Biochemist: The target is an adhesin from Chloroflexota: MIKVTERAREELKKILSDNTDNPEESLRLAATAQGQLGLAIDVELPGDQVVEHEGSKVLLVQEELAVMLLGITLDVEDAPEGPRLIIISEP

The starting nanobody is: QVQLQESGGGLVQPGGSLRLSCAASGDVSSIEIMGWYRQSPGKQRELVATISRFGLTYHVYSVKGRFTISRENAKNAWYLQMNSLKPEDTGVYYCHAALRGGRDSWGQGTQVTVSS

Folding the sequences together gives this model.
């Protein structure tokens, strides 16, 4: 299961609520054809790894991708313009 | 399609700073991820940093803490703030857009030279 810190779950929930009022929608972590990771709004599919925060499904990751992302953490760093959602890659 | 125009490159001494800008035009709503790549003499083009929709960022280890990718939504513009520059940062820096549907677009590149 991909690691998502408490701060990152809070930020994902805020982003989601700011961008949709559809309760069936969540943020999806997906890879592009070039291998970069990004976020999109999507609905849950069978086999998704689901990250929850305070009863909300805030992040969806396709099962195959979740296995490939072992060692990746979603976190937040503080910045002058506010919290910034970041990807941390660890050995 | 999406057109990308870089600016802000130049000659700077070690320890100096530059800010690169990338302006996007065309079907900018199709952009899912913006990135900066660089190509040093004799090397392949390599990723430097990315920022996706909703602000998820990634920086490669060699630039983490020195470079910062950012976005200005109102101007369809992306930036790379480069601080504490080193001679090994010398190269041509390219703006890149990953588009919906698996296609991409590249800028023409801007030269960054870090030299005494």
């Amino acid at each position: 299961m991909i690691k998502v810190t408490e701060r990152a779950r809070e930020e994902l929930k805020k982003i989601l609520s700011d961008n949709t009022d559809n309760p069936e929608e969540s943020l999806r972590l997906a890879a592009t054809a070039q291998g970069q990771l990004g976020l999109a709004i999507d609905v849950e599919l069978p086999g998704d790894q689901v990250v929850e925060h305070e009863g909300s499904k805030v992040l969806l990751v396709q099962e195959e991708l979740a296995v490939m992302l072992l060692g990746i953490t979603l976190d937040v760093e503080d910045a002058p313009e506010g919290p910034r959602l970041i990807i941390i890659s660890e050995p | 399609q999406v057109q990308l125009q870089e600016s802000g490159g130049g000659l700077v001494q070690p320890g100096g700073s530059l800010r690169l800008s990338c302006a996007a035009s065309g079907d900018v709503s199709s952009i899912e991820i913006m990135g900066w790549y660089r190509q040093s003499p004799g090397k392949q083009r390599e990723l430097v940093a990315t920022i996706s929709r909703f602000g998820l960022t990634y920086h490669v280890y060699s630039v983490k803490g020195r470079f910062t990718i950012s976005r200005e939504n109102a101007k369809n513009a992306w930036y790379l703030q480069m601080n504490s520059l080193k001679p090994e940062d010398t190269g041509v820096y390219y703006c890149h857009a990953a588009l919906r549907g698996g296609r991409d677009s590249w800028g023409q590149g801007t030269q960054v030279t870090v030299s005494s």

Structural biologist: Every structure and outcome here reflects a computational prediction of the interface, not an experiment.

Biochemist: Numbering each chain sequentially, what does S52Q+F54H in the nanobody's CDR2 do?

Structural biologist: That mutant is expected to be a much weaker binder. Originally, S52 rests against target G38, while F54 meets target I15, N19, L27, L39, A40 and I41. Polar histidine may suit that mostly greasy patch poorly, and glutamine may need more room, but the mutant cannot be placed reliably.

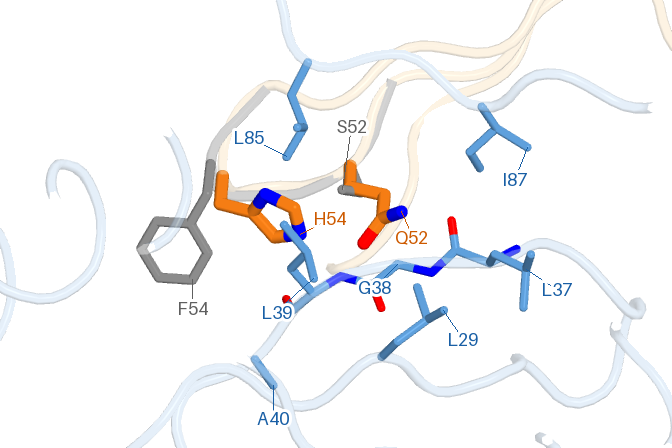
S52Q+F54H overlaid on the earlier pose near target G38, L39 and A40, with old side chains gray, new ones orange and target residues blue. Each close-up shows one of several predicted models, with close polar atoms joined by dashes; some don't hold up in repeat predictions, and the text doesn't count them.

Biochemist: And S52T+R53L+F54T+D104V?

Structural biologist: Expect a far weaker binder than the start. R53 and D104 only graze target L39 and Q34, respectively, so losing the ring at 54 or branching at 52 seems the likelier cause. The new contacts are uncertain.

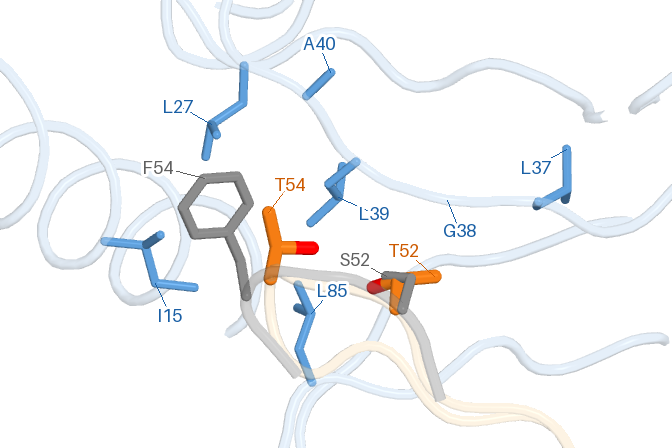
S52T+F54T overlaid on the earlier pose near target I15, L27, G38 and L39.

Biochemist: What about L56I+G102D?

Structural biologist: A much weaker binder is predicted, with no dependable placement. L56 lies against target L39, L85, I86 and I87; isoleucine is similarly hydrophobic but differently shaped. Alternatively, the trouble could be the new charge in CDR3, where G102 skims target A33 and Q34.

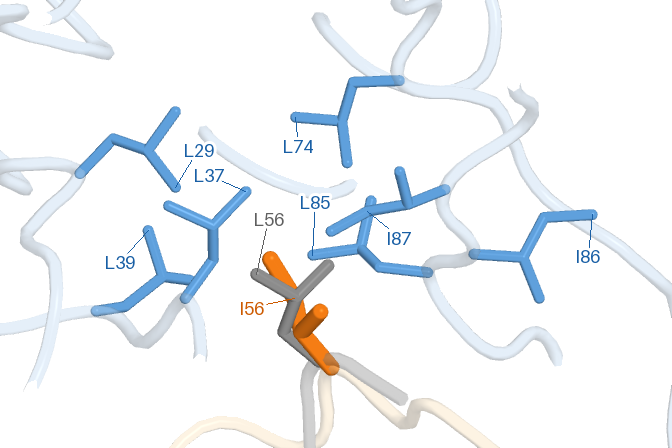
L56I among target L39, L85, I86 and I87.

Biochemist: How does S52T+T57W fare?

Structural biologist: It is expected to bind far more weakly. T57 touches target R84 and forms backbone hydrogen bonds with target L85 and I87, as neighbouring strands do. Bulky tryptophan might disturb that pairing, or threonine might crowd target G38; the modelled complex is too uncertain to tell.

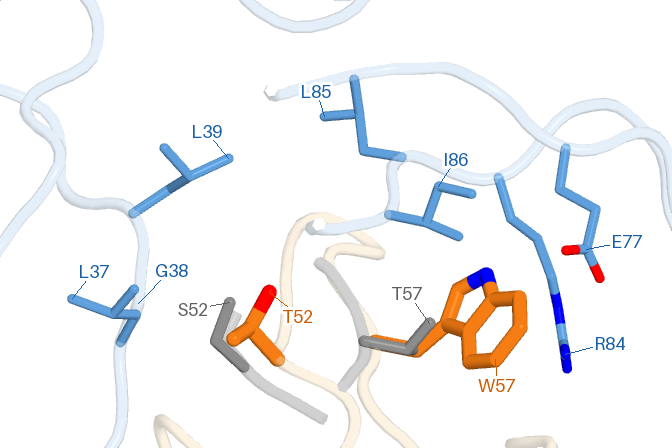
S52T+T57W beside target G38, R84, L85 and I86.

Biochemist: And L56V+A98T?

Structural biologist: The prediction is a much weaker binder, without a settled orientation. Valine may fall short of the hydrophobic target residues that leucine reaches, though enlarging A98, which brushes target T32 and Q34, could contribute.

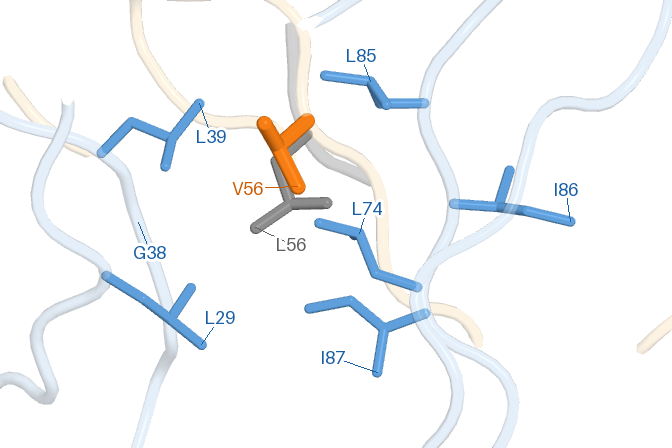
L56V near target L39, L85 and I87.

Biochemist: What happens with M34I+D104E?

Structural biologist: This is expected to be a stronger binder, and becomes the best design so far. Where D104 hardly reaches target Q34, glutamate settles against it, plausibly through its extra methylene. Binder position 34 has no persistent target contact either way, but an internal effect remains possible.

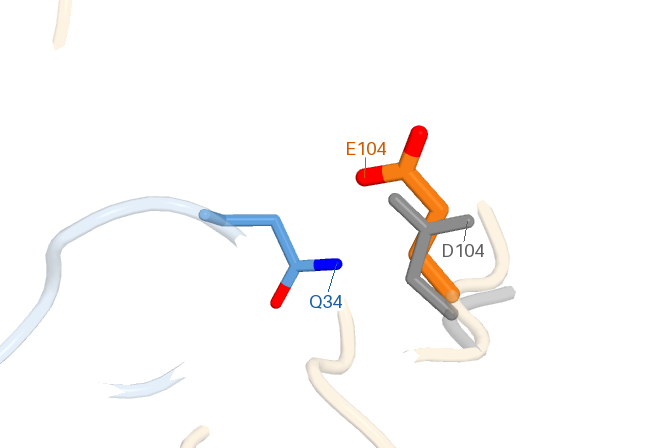
D104E beside target Q34.

Biochemist: Building on that, R53K+T57I?

Structural biologist: A stronger binder is expected, so both mutations are carried forward. I57 keeps threonine's backbone bonds and contact with target R84, and adds target I86. Isoleucine plausibly suits this spot because it favors strands and offers more hydrophobic surface. K53, like arginine, only grazes target L39. Meanwhile, binder L56 trades target I86 for L37, and binder I69 gains a backbone hydrogen bond to target R84.

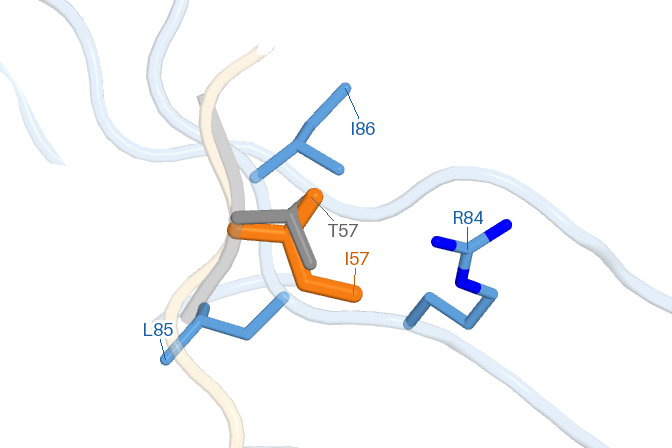
T57I alongside target R84, L85 and I86.

Biochemist: What does S52N+I57E do?

Structural biologist: It is predicted to be a much weaker binder than the best design so far. E57 forms a salt bridge with target R84 and keeps the backbone bonds, but leaves target I86. N52 still touches target G38. Binder L56 and Y61 gain target I86 and P91, respectively, while binder I33 and L56 lose target L37, and binder A98 loses target T32. The charge pair apparently cannot offset the other changes.

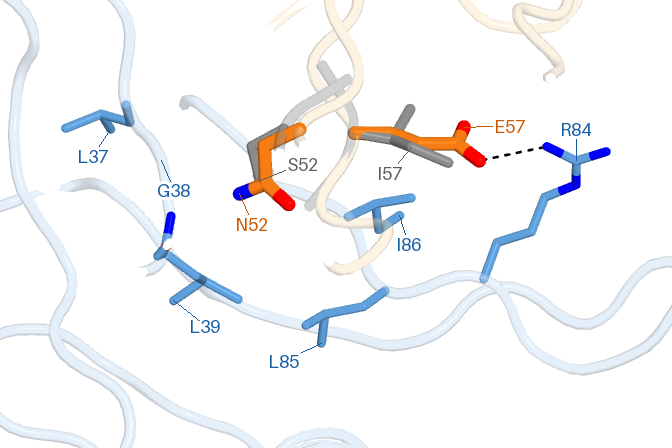
S52N+I57E near target G38, R84 and I86.

Biochemist: And L56Y+I57F?

Structural biologist: Far weaker binding is expected, and no clear arrangement emerges. L56 nestles among target L37, G38, L39, L85 and I87, where tyrosine may be too large, though the ring at 57 could share the blame.

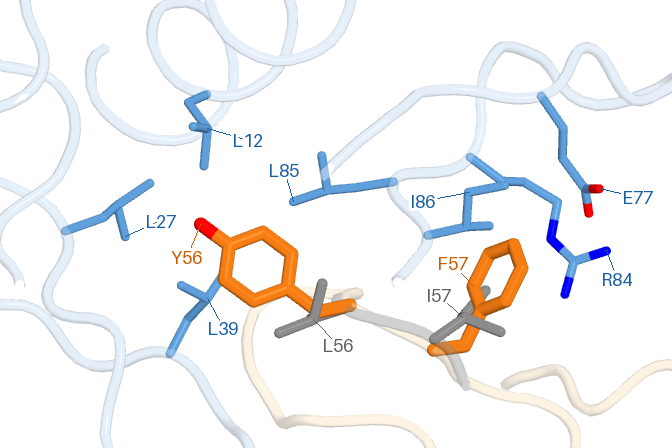
L56Y+I57F overlaid on the earlier pose near target L39, R84, L85 and I86.

Biochemist: How about F54H+E104Y?

Structural biologist: That gives a much weaker predicted binder. Of phenylalanine's target patch, histidine retains only L39, and Y104 loses glutamate's contact with target Q34. The nanobody shifts, pulling its I33 off target T32 and L37, and its A98 off T32. Either mutation could drive this.

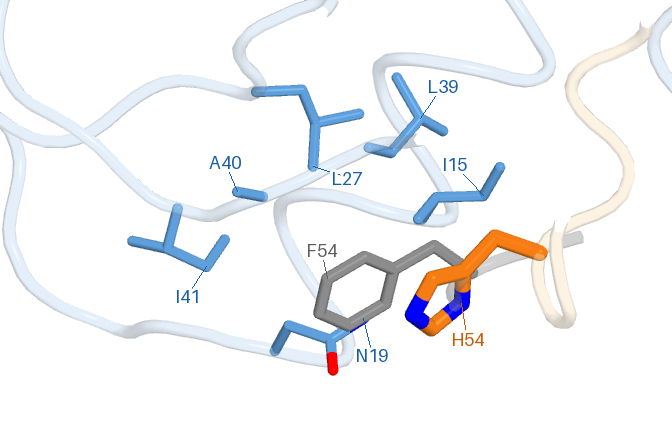
F54H with target I15, N19, L27, L39, A40 and I41.

Biochemist: What of I33V+I34M+K53I+I57A?

Structural biologist: It is expected to be a weaker binder. In CDR1, V33 keeps target T32 and Q36 but loses L37 and G38. A57 keeps the backbone bonds without packing against target R84 or I86, and binder L56 exchanges target L37 and G38 for I86. Binder positions 34 and 53 still make little or no contact, so reduced packing is a plausible explanation.

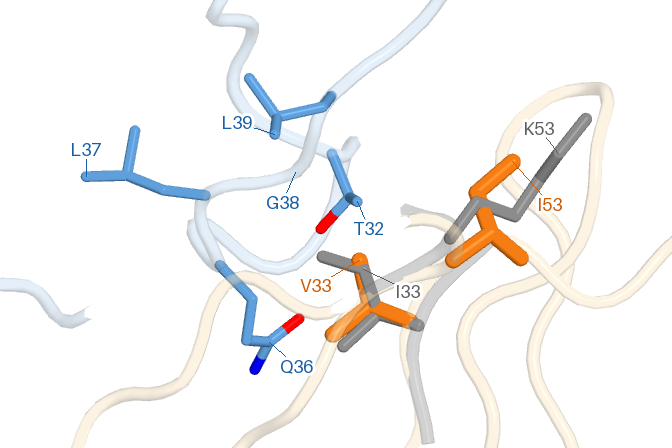
I33V+K53I near target T32, Q36, L37, G38 and L39.

Biochemist: And S52T+L56V?

Structural biologist: Expect a much weaker binder, with its position unresolved. S52 and L56 both touch target G38, and side chains that branch close to the backbone may fit badly there.

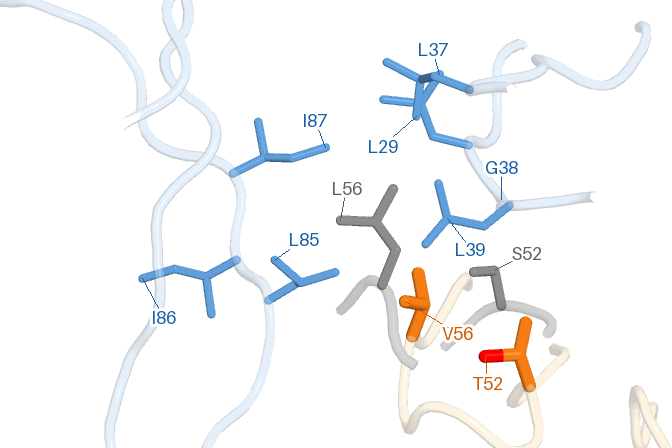
S52T+L56V beside target L37, G38, L39 and I87.

Biochemist: What comes of I33S+T50D+F54Y+G55R?

Structural biologist: The mutant is modelled as a far weaker binder, with no trustworthy contacts. Serine removes hydrophobic bulk beside target L37, aspartate puts charge where T50 meets target Q36, tyrosine adds a hydroxyl, and arginine replaces a glycine skimming target L85. Their effects cannot be separated.

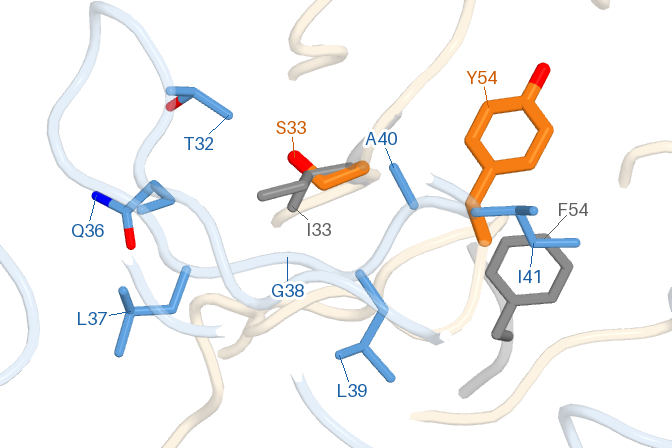
I33S+F54Y overlaid on the earlier pose near target T32, Q36, L39 and I41.

Biochemist: And E32L+I57A?

Structural biologist: A much weaker binder is expected, again without reliable placement. Alanine removes the bulk facing target R84 and I86, yet the earlier I57A mutant keeps its backbone pairing. E32L may therefore matter, although E32's faint contact with target T32 does not explain why.

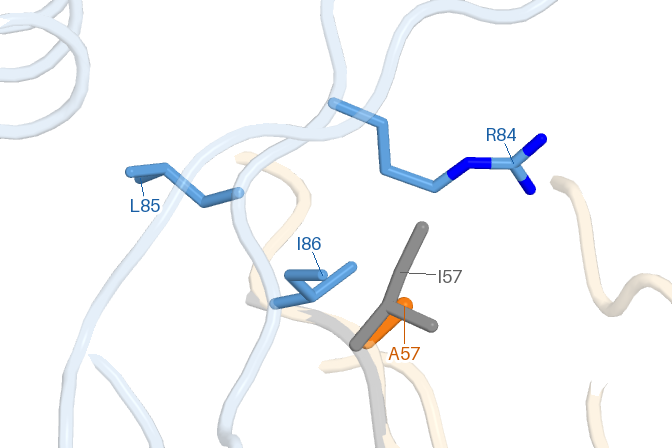
I57A alongside target R84, L85 and I86.

Biochemist: What about I33V+F54Y+Y58F+H59Q?

Structural biologist: This is expected to be a stronger binder, and becomes the best design so far. H59 only brushes target R84, whereas Q59 lies against target I86 and I88 and pairs its backbone with I87 and S89. F58 keeps target I87 and adds S89. Binder Y61 gains target I88 and P91, plus a backbone hydrogen bond to S89. Y54 retains phenylalanine's patch, while V33 gives up target L37 and G38. Longer strand pairing probably helps, though no mutation is isolated.

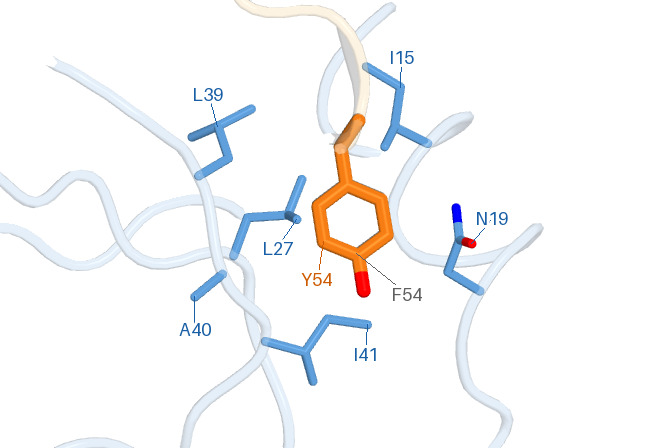
F54Y with target I15, N19, L27, L39, A40 and I41.

Biochemist: From there, L56Y+I57R?

Structural biologist: It is predicted to be a far weaker binder, and its contacts are unclear. Tyrosine may overfill leucine's site by target L39 and L85, while arginine brings like charge toward target R84.

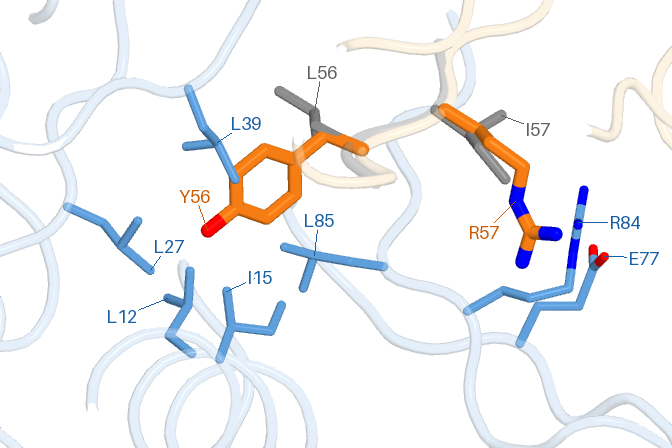
L56Y+I57R overlaid on the earlier pose near target L27, L39, R84 and L85.

Biochemist: Which design is best overall?

Structural biologist: The one carrying I33V+M34I+R53K+F54Y+T57I+Y58F+H59Q+D104E, expected to be a much stronger binder than the start: QVQLQESGGGLVQPGGSLRLSCAASGDVSSIEVIGWYRQSPGKQRELVATISKYGLIFQVYSVKGRFTISRENAKNAWYLQMNSLKPEDTGVYYCHAALRGGRESWGQGTQVTVSS

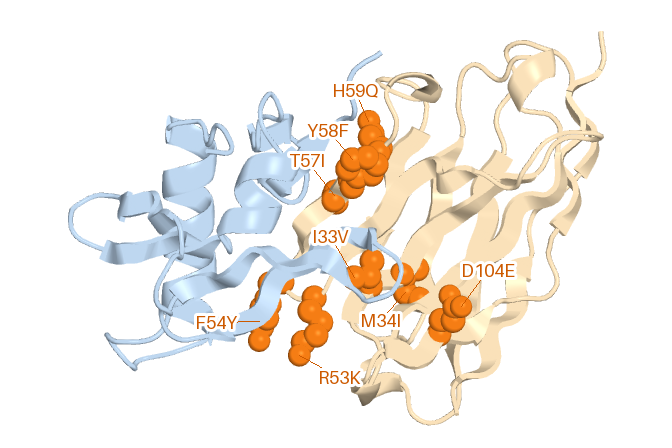
The final complex, with the target pale blue, the binder pale orange and mutated side chains as orange spheres.

Biochemist: So what does this target want?

Structural biologist: The predictions favor a CDR2 that pairs with the target's backbone from L85 to S89, using hydrophobic I57, aromatic F58 and Q59, supported by framework Y61. They also favor small serine at 52 against target G38, phenylalanine or tyrosine at 54 on the patch around target L27 and I41, and leucine at 56 between target L39 and I87. At the edge, binder E104 meets target Q34, and valine or isoleucine at 33 covers target T32 and Q36.

They disfavor mutants that replace binder S52 or L56, put histidine or threonine at 54, or make 57 tiny, charged or aromatic. Because every mutant combines mutations, these individual preferences remain inferences.